# A nanobody against an HxlR family transcriptional regulator

Target sequence: MAVGIQAEGHPGGARRDGFHSDCPGRVLFRHVANRWGVLILTALRHGPLRFAALRDGVDGISEKMLSRNLRDLVRDGLVHREVEPTTPPGVTYSLTPLGEQLAARVHGLLTWVGDHTPDVLAARRRHDEARP

Starting nanobody: QVQLVESGGGLVQAGGSLRLSCAASGFLFLLLRMYWYRQAPGKEREWVAAISDDGDKTEYADSVKGRFTISRDNAKNTVYLQMNSLKPEDTAVYYCYVNFIEKYWGQGTQVTVSA

The site on this HxlR family regulator includes a helical surface bearing Arg35, Val38, Leu39, Thr42, Ala43 and Leu110, beside an acidic stretch from Asp56 to Asp59. The binder meets it mainly through CDR1 and CDR3, with Asp53 of CDR2 forming a salt bridge to target Arg35. Numbering is sequential along each chain, rather than by an antibody scheme.

All structures and effects on binding here are computed, not measured. Each trial makes swaps in the parent, the best design so far.

## Around the acidic stretch

Does N99K, in CDR3, strengthen or weaken the complex?

Result: It is predicted to strengthen it, and joins the parent. Asn99 rested against target Asp59, whereas lysine hydrogen-bonds to the backbone of target Asp56. Binder Phe100 loses contact with target Val58. A positive charge plausibly suits this acidic neighbourhood.

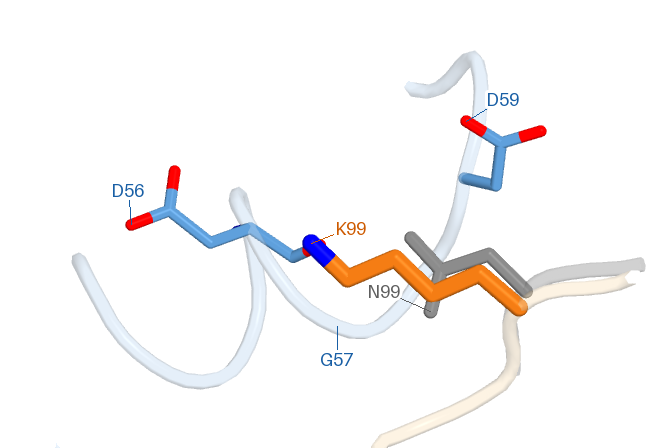
N99K near target Asp56, Gly57 and Asp59, with the old side chain gray, the new one orange and target residues blue. Dashes in these pictures mark polar contacts in a single prediction; the text follows the consensus of the predictions, so the two can differ.

Does the CDR1 variant Y35H bind more tightly than the parent?

Result: No, predicted binding is essentially unchanged, and the parent stays. Histidine gives up tyrosine's packing against target Asp59 but keeps the hydrogen bond, which may be the part that matters.

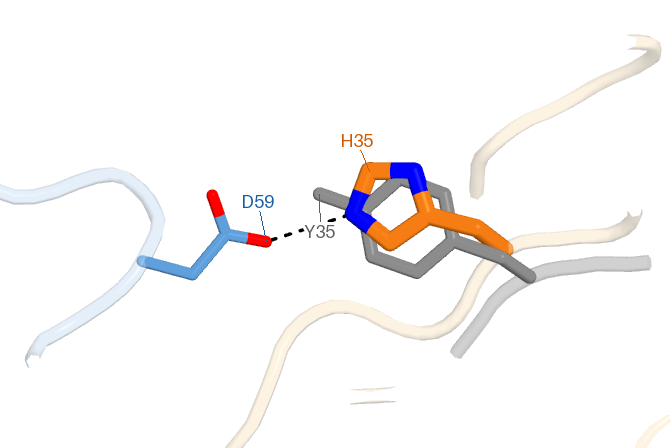
Y35H beside target Asp59.

Do L30F, K57Q and K99N, one in each CDR, improve binding, or are they a liability?

Result: They are a predicted liability and are dropped. Binder positions 30 and 57 make no consistent contact before or after. Asn99 keeps the bond to target Asp56 and touches Asp59, while binder Ile101 loses packing on target Gly57. Lost positive charge could be responsible, but no swap is isolated.

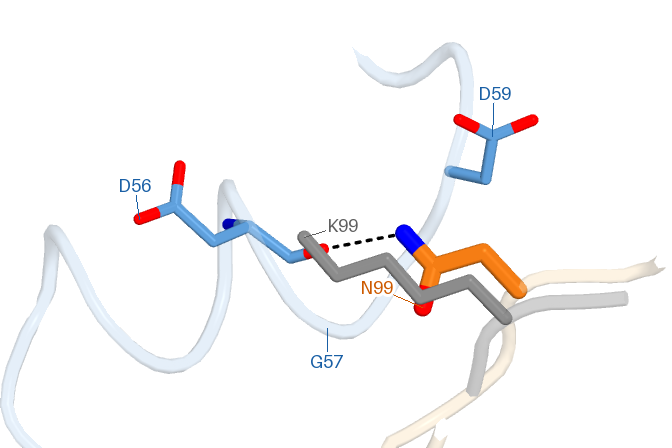
K99N near target Asp56, Gly57 and Asp59.

## CDR1 and CDR3 on the helical surface

Do F27N, L30F and Y35H in CDR1, with I101L in CDR3, strengthen or weaken the complex?

Result: The model says they strengthen it, and all four are carried forward. Asn27 stays against target Leu110 and adds a hydrogen bond to Thr111. Phe30 reaches Leu110, which Leu30 did not, and His35 keeps the bond to Asp59. Leu101 trades packing on target Gly57 for His46, retaining the Ala43 contact and the backbone bond to Gly57. Broader coverage may explain the gain, though no single swap can be credited.

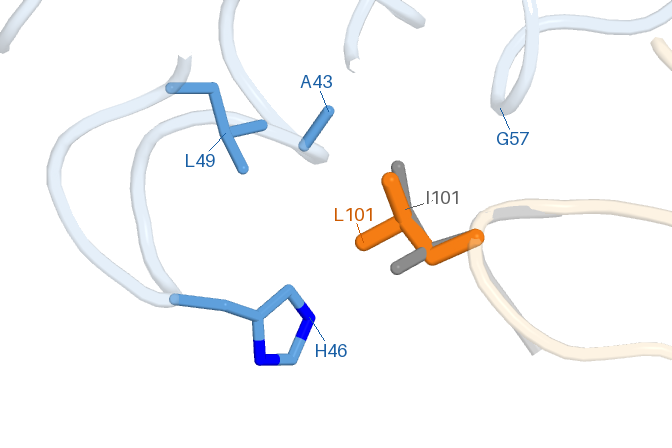
I101L among target Ala43, His46, Leu49 and Gly57.

Does the CDR1 variant L32Y bind more tightly than the parent?

Result: No; predicted binding is much weaker, and Leu32 stays. Leucine packs against target Leu39, which tyrosine only grazes, and binder Leu31 loses its backbone hydrogen bond to target Arg35. The larger, more polar ring probably fits poorly and shifts the loop.

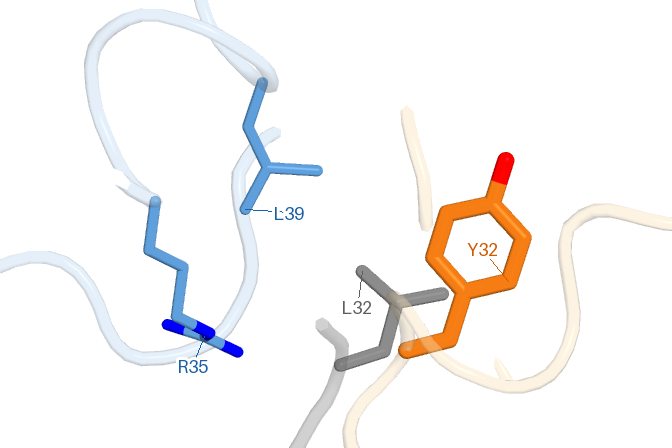
L32Y near target Arg35 and Leu39.

Do L31I, R33K, D53Y and F100P, spanning all three CDRs, help or hurt?

Result: They are predicted to hurt badly and are discarded. The model cannot place this variant reliably, so only the parent's contacts offer clues. Leu31 lay against target Arg35, Val38 and Leu39, Phe100 covered Leu39, Thr42 and Ala43, and Asp53 paired with Arg35. Arg33, salt-bridged to Asp59 at the start, was already peripheral. Disturbing so much packing along with a charge pair is a likely cause.

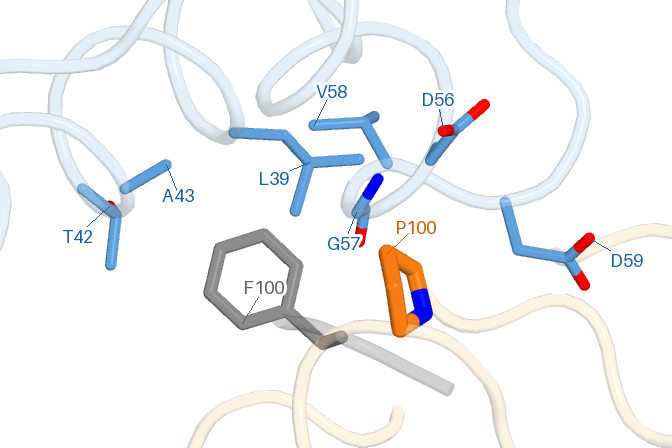
F100P laid onto the parent's pose, near target Leu39, Thr42 and Ala43.

Do F30P and L31Q in CDR1, with K99W and L101Y in CDR3, strengthen or weaken the complex?

Result: They weaken it greatly in the prediction, and none is kept. No dependable pose emerges. Proline removes the ring that touched target Leu110, glutamine brings polarity to the contact with Val38 and Leu39, and bulky aromatics replace the residues bonded to Asp56 and Gly57. Any of these could contribute.

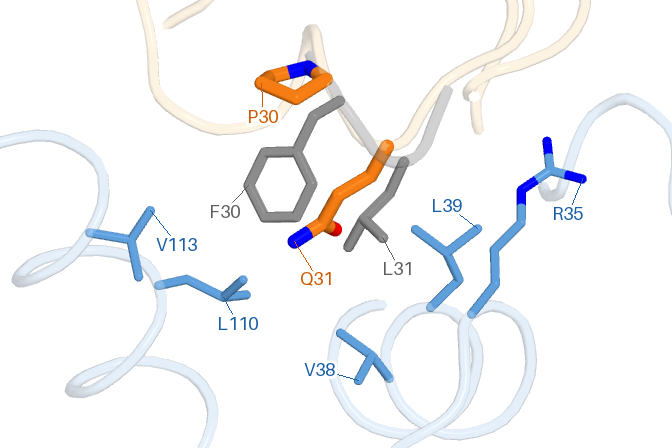
L31Q and F30P laid onto the parent's pose, near target Val38, Leu39 and Leu110.

Does a variant with L28G, L32I, D53Y and F100Y bind more tightly than the parent?

Result: No, it is expected to bind far more weakly and is set aside. In CDR1, position 28 remains in only faint contact, and Ile32 loses leucine's close packing on target Leu39. Tyr53 touches target Arg35 but cannot form a salt bridge. Tyr100 hydrogen-bonds to the backbone of Leu39 and Ala43 but leaves Thr42. The new bonds apparently fail to offset the losses.

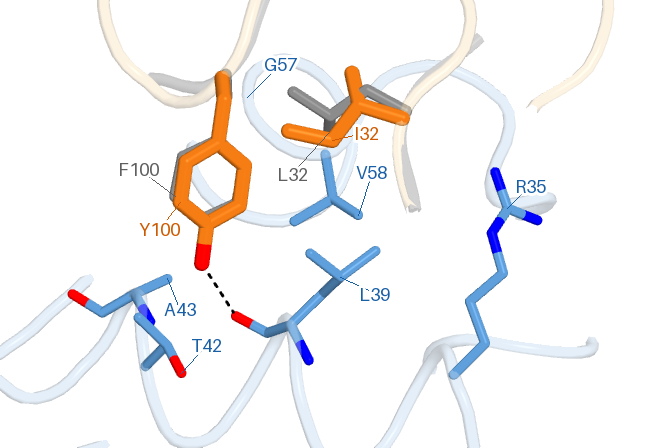
F100Y and L32I near target Arg35, Leu39, Thr42 and Ala43.

Do L28V, L31K and K99R improve binding, or are they a liability?

Result: They are a severe predicted liability, so the parent stands. The variant's placement is uncertain. Leu28 made only light contact, and arginine preserves the charge at 99. Suspicion therefore falls on Lys31, which would put a positive charge by target Arg35 and the nonpolar Val38 and Leu39, though it is not tested alone.

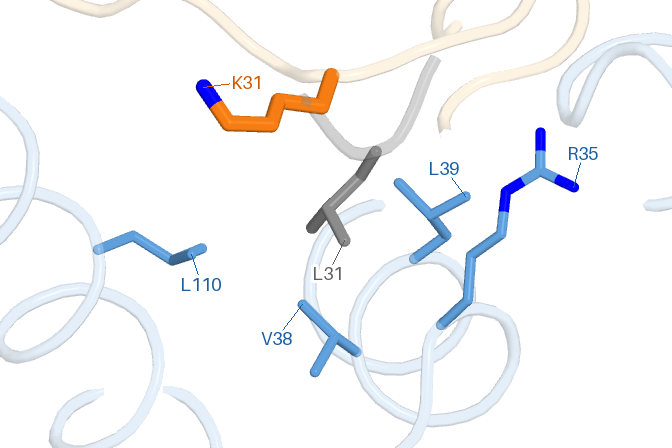
L31K laid onto the parent's pose, near target Arg35, Val38 and Leu39.

Do L31Y, K99T and F100S strengthen or weaken the complex?

Result: They weaken the modelled complex sharply and are dropped. With no trustworthy pose, the cause is a guess. Tyrosine may crowd target Val38 and Leu39, threonine removes the charge near Asp56 and Asp59, and serine is too small to cover Leu39, Thr42 and Ala43 as phenylalanine did.

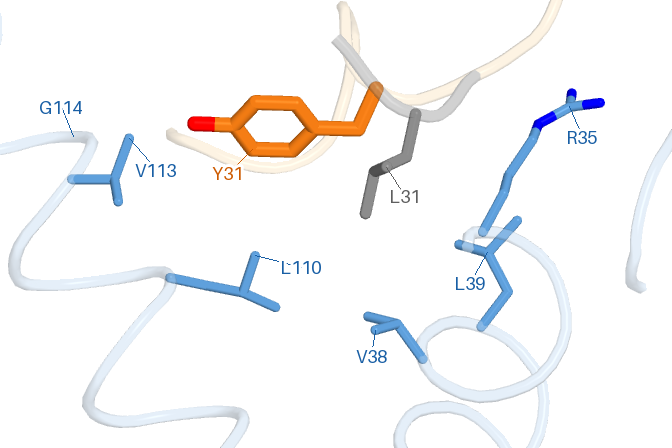
L31Y laid onto the parent's pose, near target Arg35, Val38 and Leu39.

## Arg35 and its surroundings

Does a variant with F29I and R33I in CDR1 and D53E in CDR2 bind more tightly than the parent?

Result: Yes, it is predicted to bind more tightly and becomes the parent. Position 29 has no regular contact either way. Arg33 only brushed target Arg35, Asp59 and Gly60, whereas Ile33 packs against Asp59. Glu53 preserves the salt bridge to Arg35, and binder Leu28 settles against target Leu110. Removing a positive charge near Arg35 may help, but the swaps are not separated.

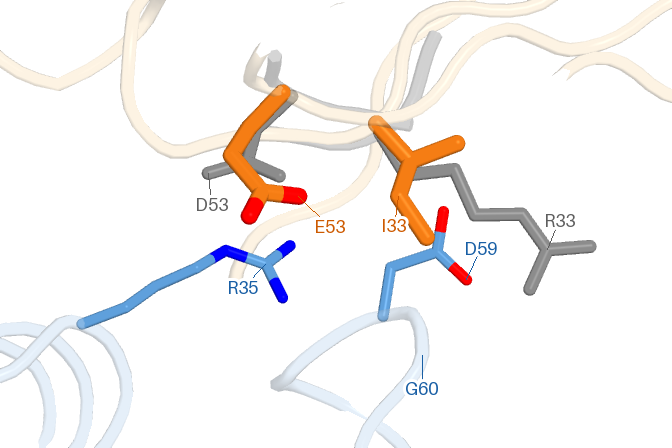
R33I and D53E near target Arg35, Asp59 and Gly60.

Do L28F, I33K and E53K help or hurt?

Result: They are predicted to hurt greatly and are discarded. Phe28 keeps target Leu39 but trades Leu110 for Thr42. Lys33 scarcely reaches Asp59, and binder Lys99 also loses that contact. Lys53 still touches target Arg35, but like charges replace the salt bridge, which probably adds repulsion.

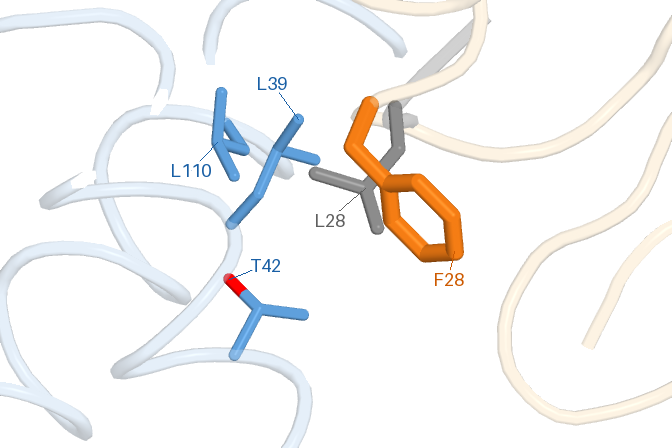
L28F near target Leu39, Thr42 and Leu110.

## Around Leu39 and Ala43

Do L28G, K99L and F100R strengthen or weaken the complex?

Result: They are computed to weaken it greatly, and the parent is kept. The model finds no convincing arrangement. Glycine removes the side chain touching target Leu39 and Leu110, leucine cannot make lysine's bond to Asp56, and arginine brings charge to the largely nonpolar patch under Phe100. Each is a plausible cost.

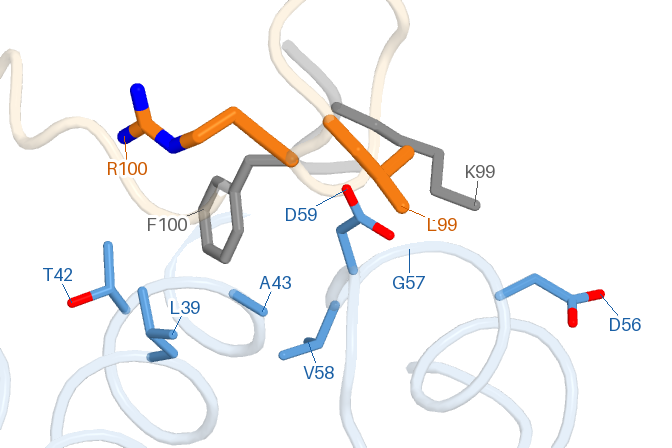
F100R and K99L laid onto the parent's pose, near target Leu39, Ala43, Asp56 and Asp59.

Does the CDR3 variant F100L bind more tightly than the parent?

Result: No; predicted binding is weaker, and Phe100 stays. Leucine keeps target Leu39 and gains Val58, but lets go of Thr42 and Ala43. Binder Leu101 picks up target Leu49, while binder Leu28 loses Leu39. This lone swap suggests that being hydrophobic is not enough: the ring's breadth seems to matter.

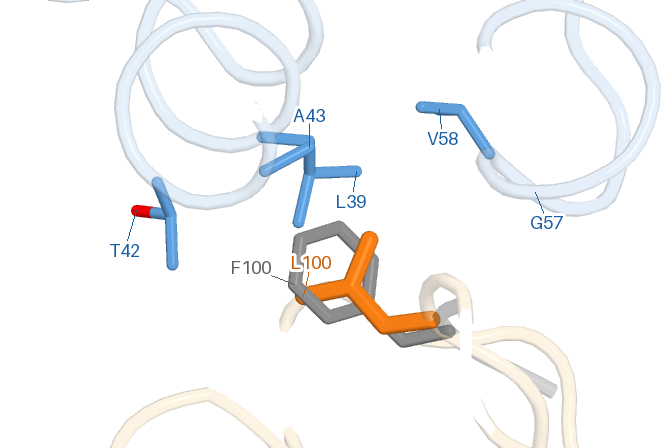
F100L among target Leu39, Thr42, Ala43 and Val58.

Do L31R, L32F, I33V and E53I improve binding, or are they a liability?

Result: They are a large predicted liability and are dropped. The pose is too uncertain to read. Arg31 would bring a like charge toward target Arg35 just as Ile53 removes the salt bridge. Phe32 may fit poorly against Leu39, as tyrosine seemed to, and Val33 offers less surface to Asp59.

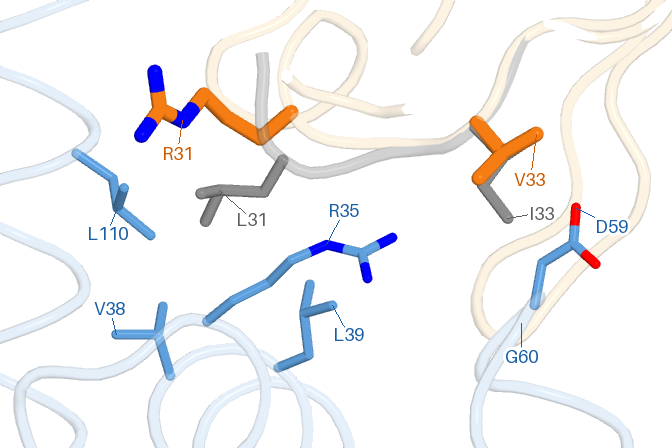
L31R and I33V laid onto the parent's pose, near target Arg35, Leu39 and Asp59.

Do N27L, E53Y, K99H and L101N strengthen or weaken the complex?

Result: The prediction is a much weaker complex, so the parent remains. No reliable pose shows how Leu27 would meet target Leu110. Tyr53 forfeits the charge pair with Arg35, His99 is shorter than lysine and mostly neutral, and Asn101 offers less nonpolar surface to Ala43 and His46. The blame cannot be divided.

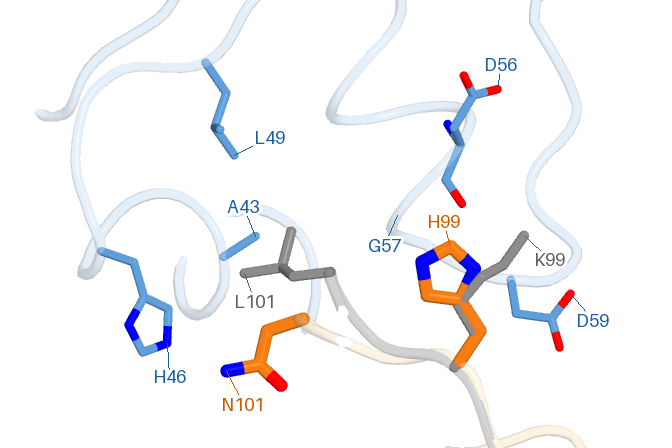
L101N and K99H laid onto the parent's pose, near target Ala43, His46, Asp56 and Asp59.

## What the target wants

The best design carries F27N, F29I, L30F, R33I, Y35H, D53E, N99K and I101L. It is predicted to bind far better than the starting nanobody, with a confidently modelled interface.

Final sequence: QVQLVESGGGLVQAGGSLRLSCAASGNLIFLLIMHWYRQAPGKEREWVAAISEDGDKTEYADSVKGRFTISRDNAKNTVYLQMNSLKPEDTAVYYCYVKFLEKYWGQGTQVTVSA

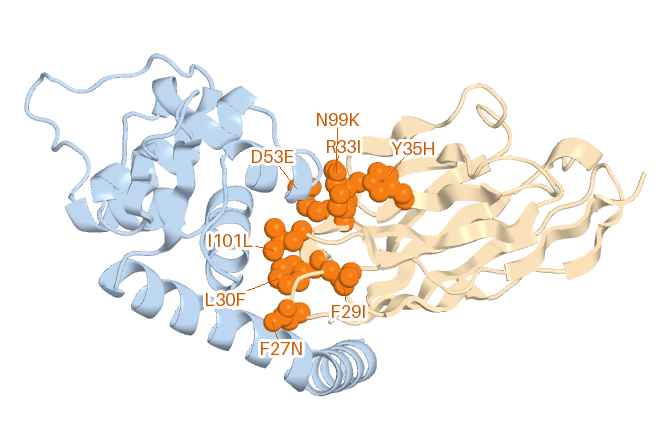
The final complex, with the target pale blue, the binder pale orange and side chains that differ from the start as orange spheres.

The predictions favor a hydrophobic centre around target Leu39, built from binder Leu28, Leu31, Leu32 and Phe100. Single swaps support Leu32 over tyrosine and Phe100 over leucine. Every variant replacing Leu28 or Leu31 fares much worse, though always with other swaps present. Beside this centre, binder Asn27 and Phe30 meet target Leu110, and Leu101 covers Ala43 and His46 while its backbone bonds to Gly57.

At the polar edges, the predictions favor an acid at binder position 53 facing target Arg35, and lysine at 99 near Asp56 and Asp59. Target Asp59 also accommodates Ile33 and a hydrogen bond from either histidine or tyrosine at binder position 35. The changes to avoid, on this computed evidence, are positive charge near target Arg35, an aromatic ring at binder position 32, and smaller or more polar replacements for Leu31 and Phe100.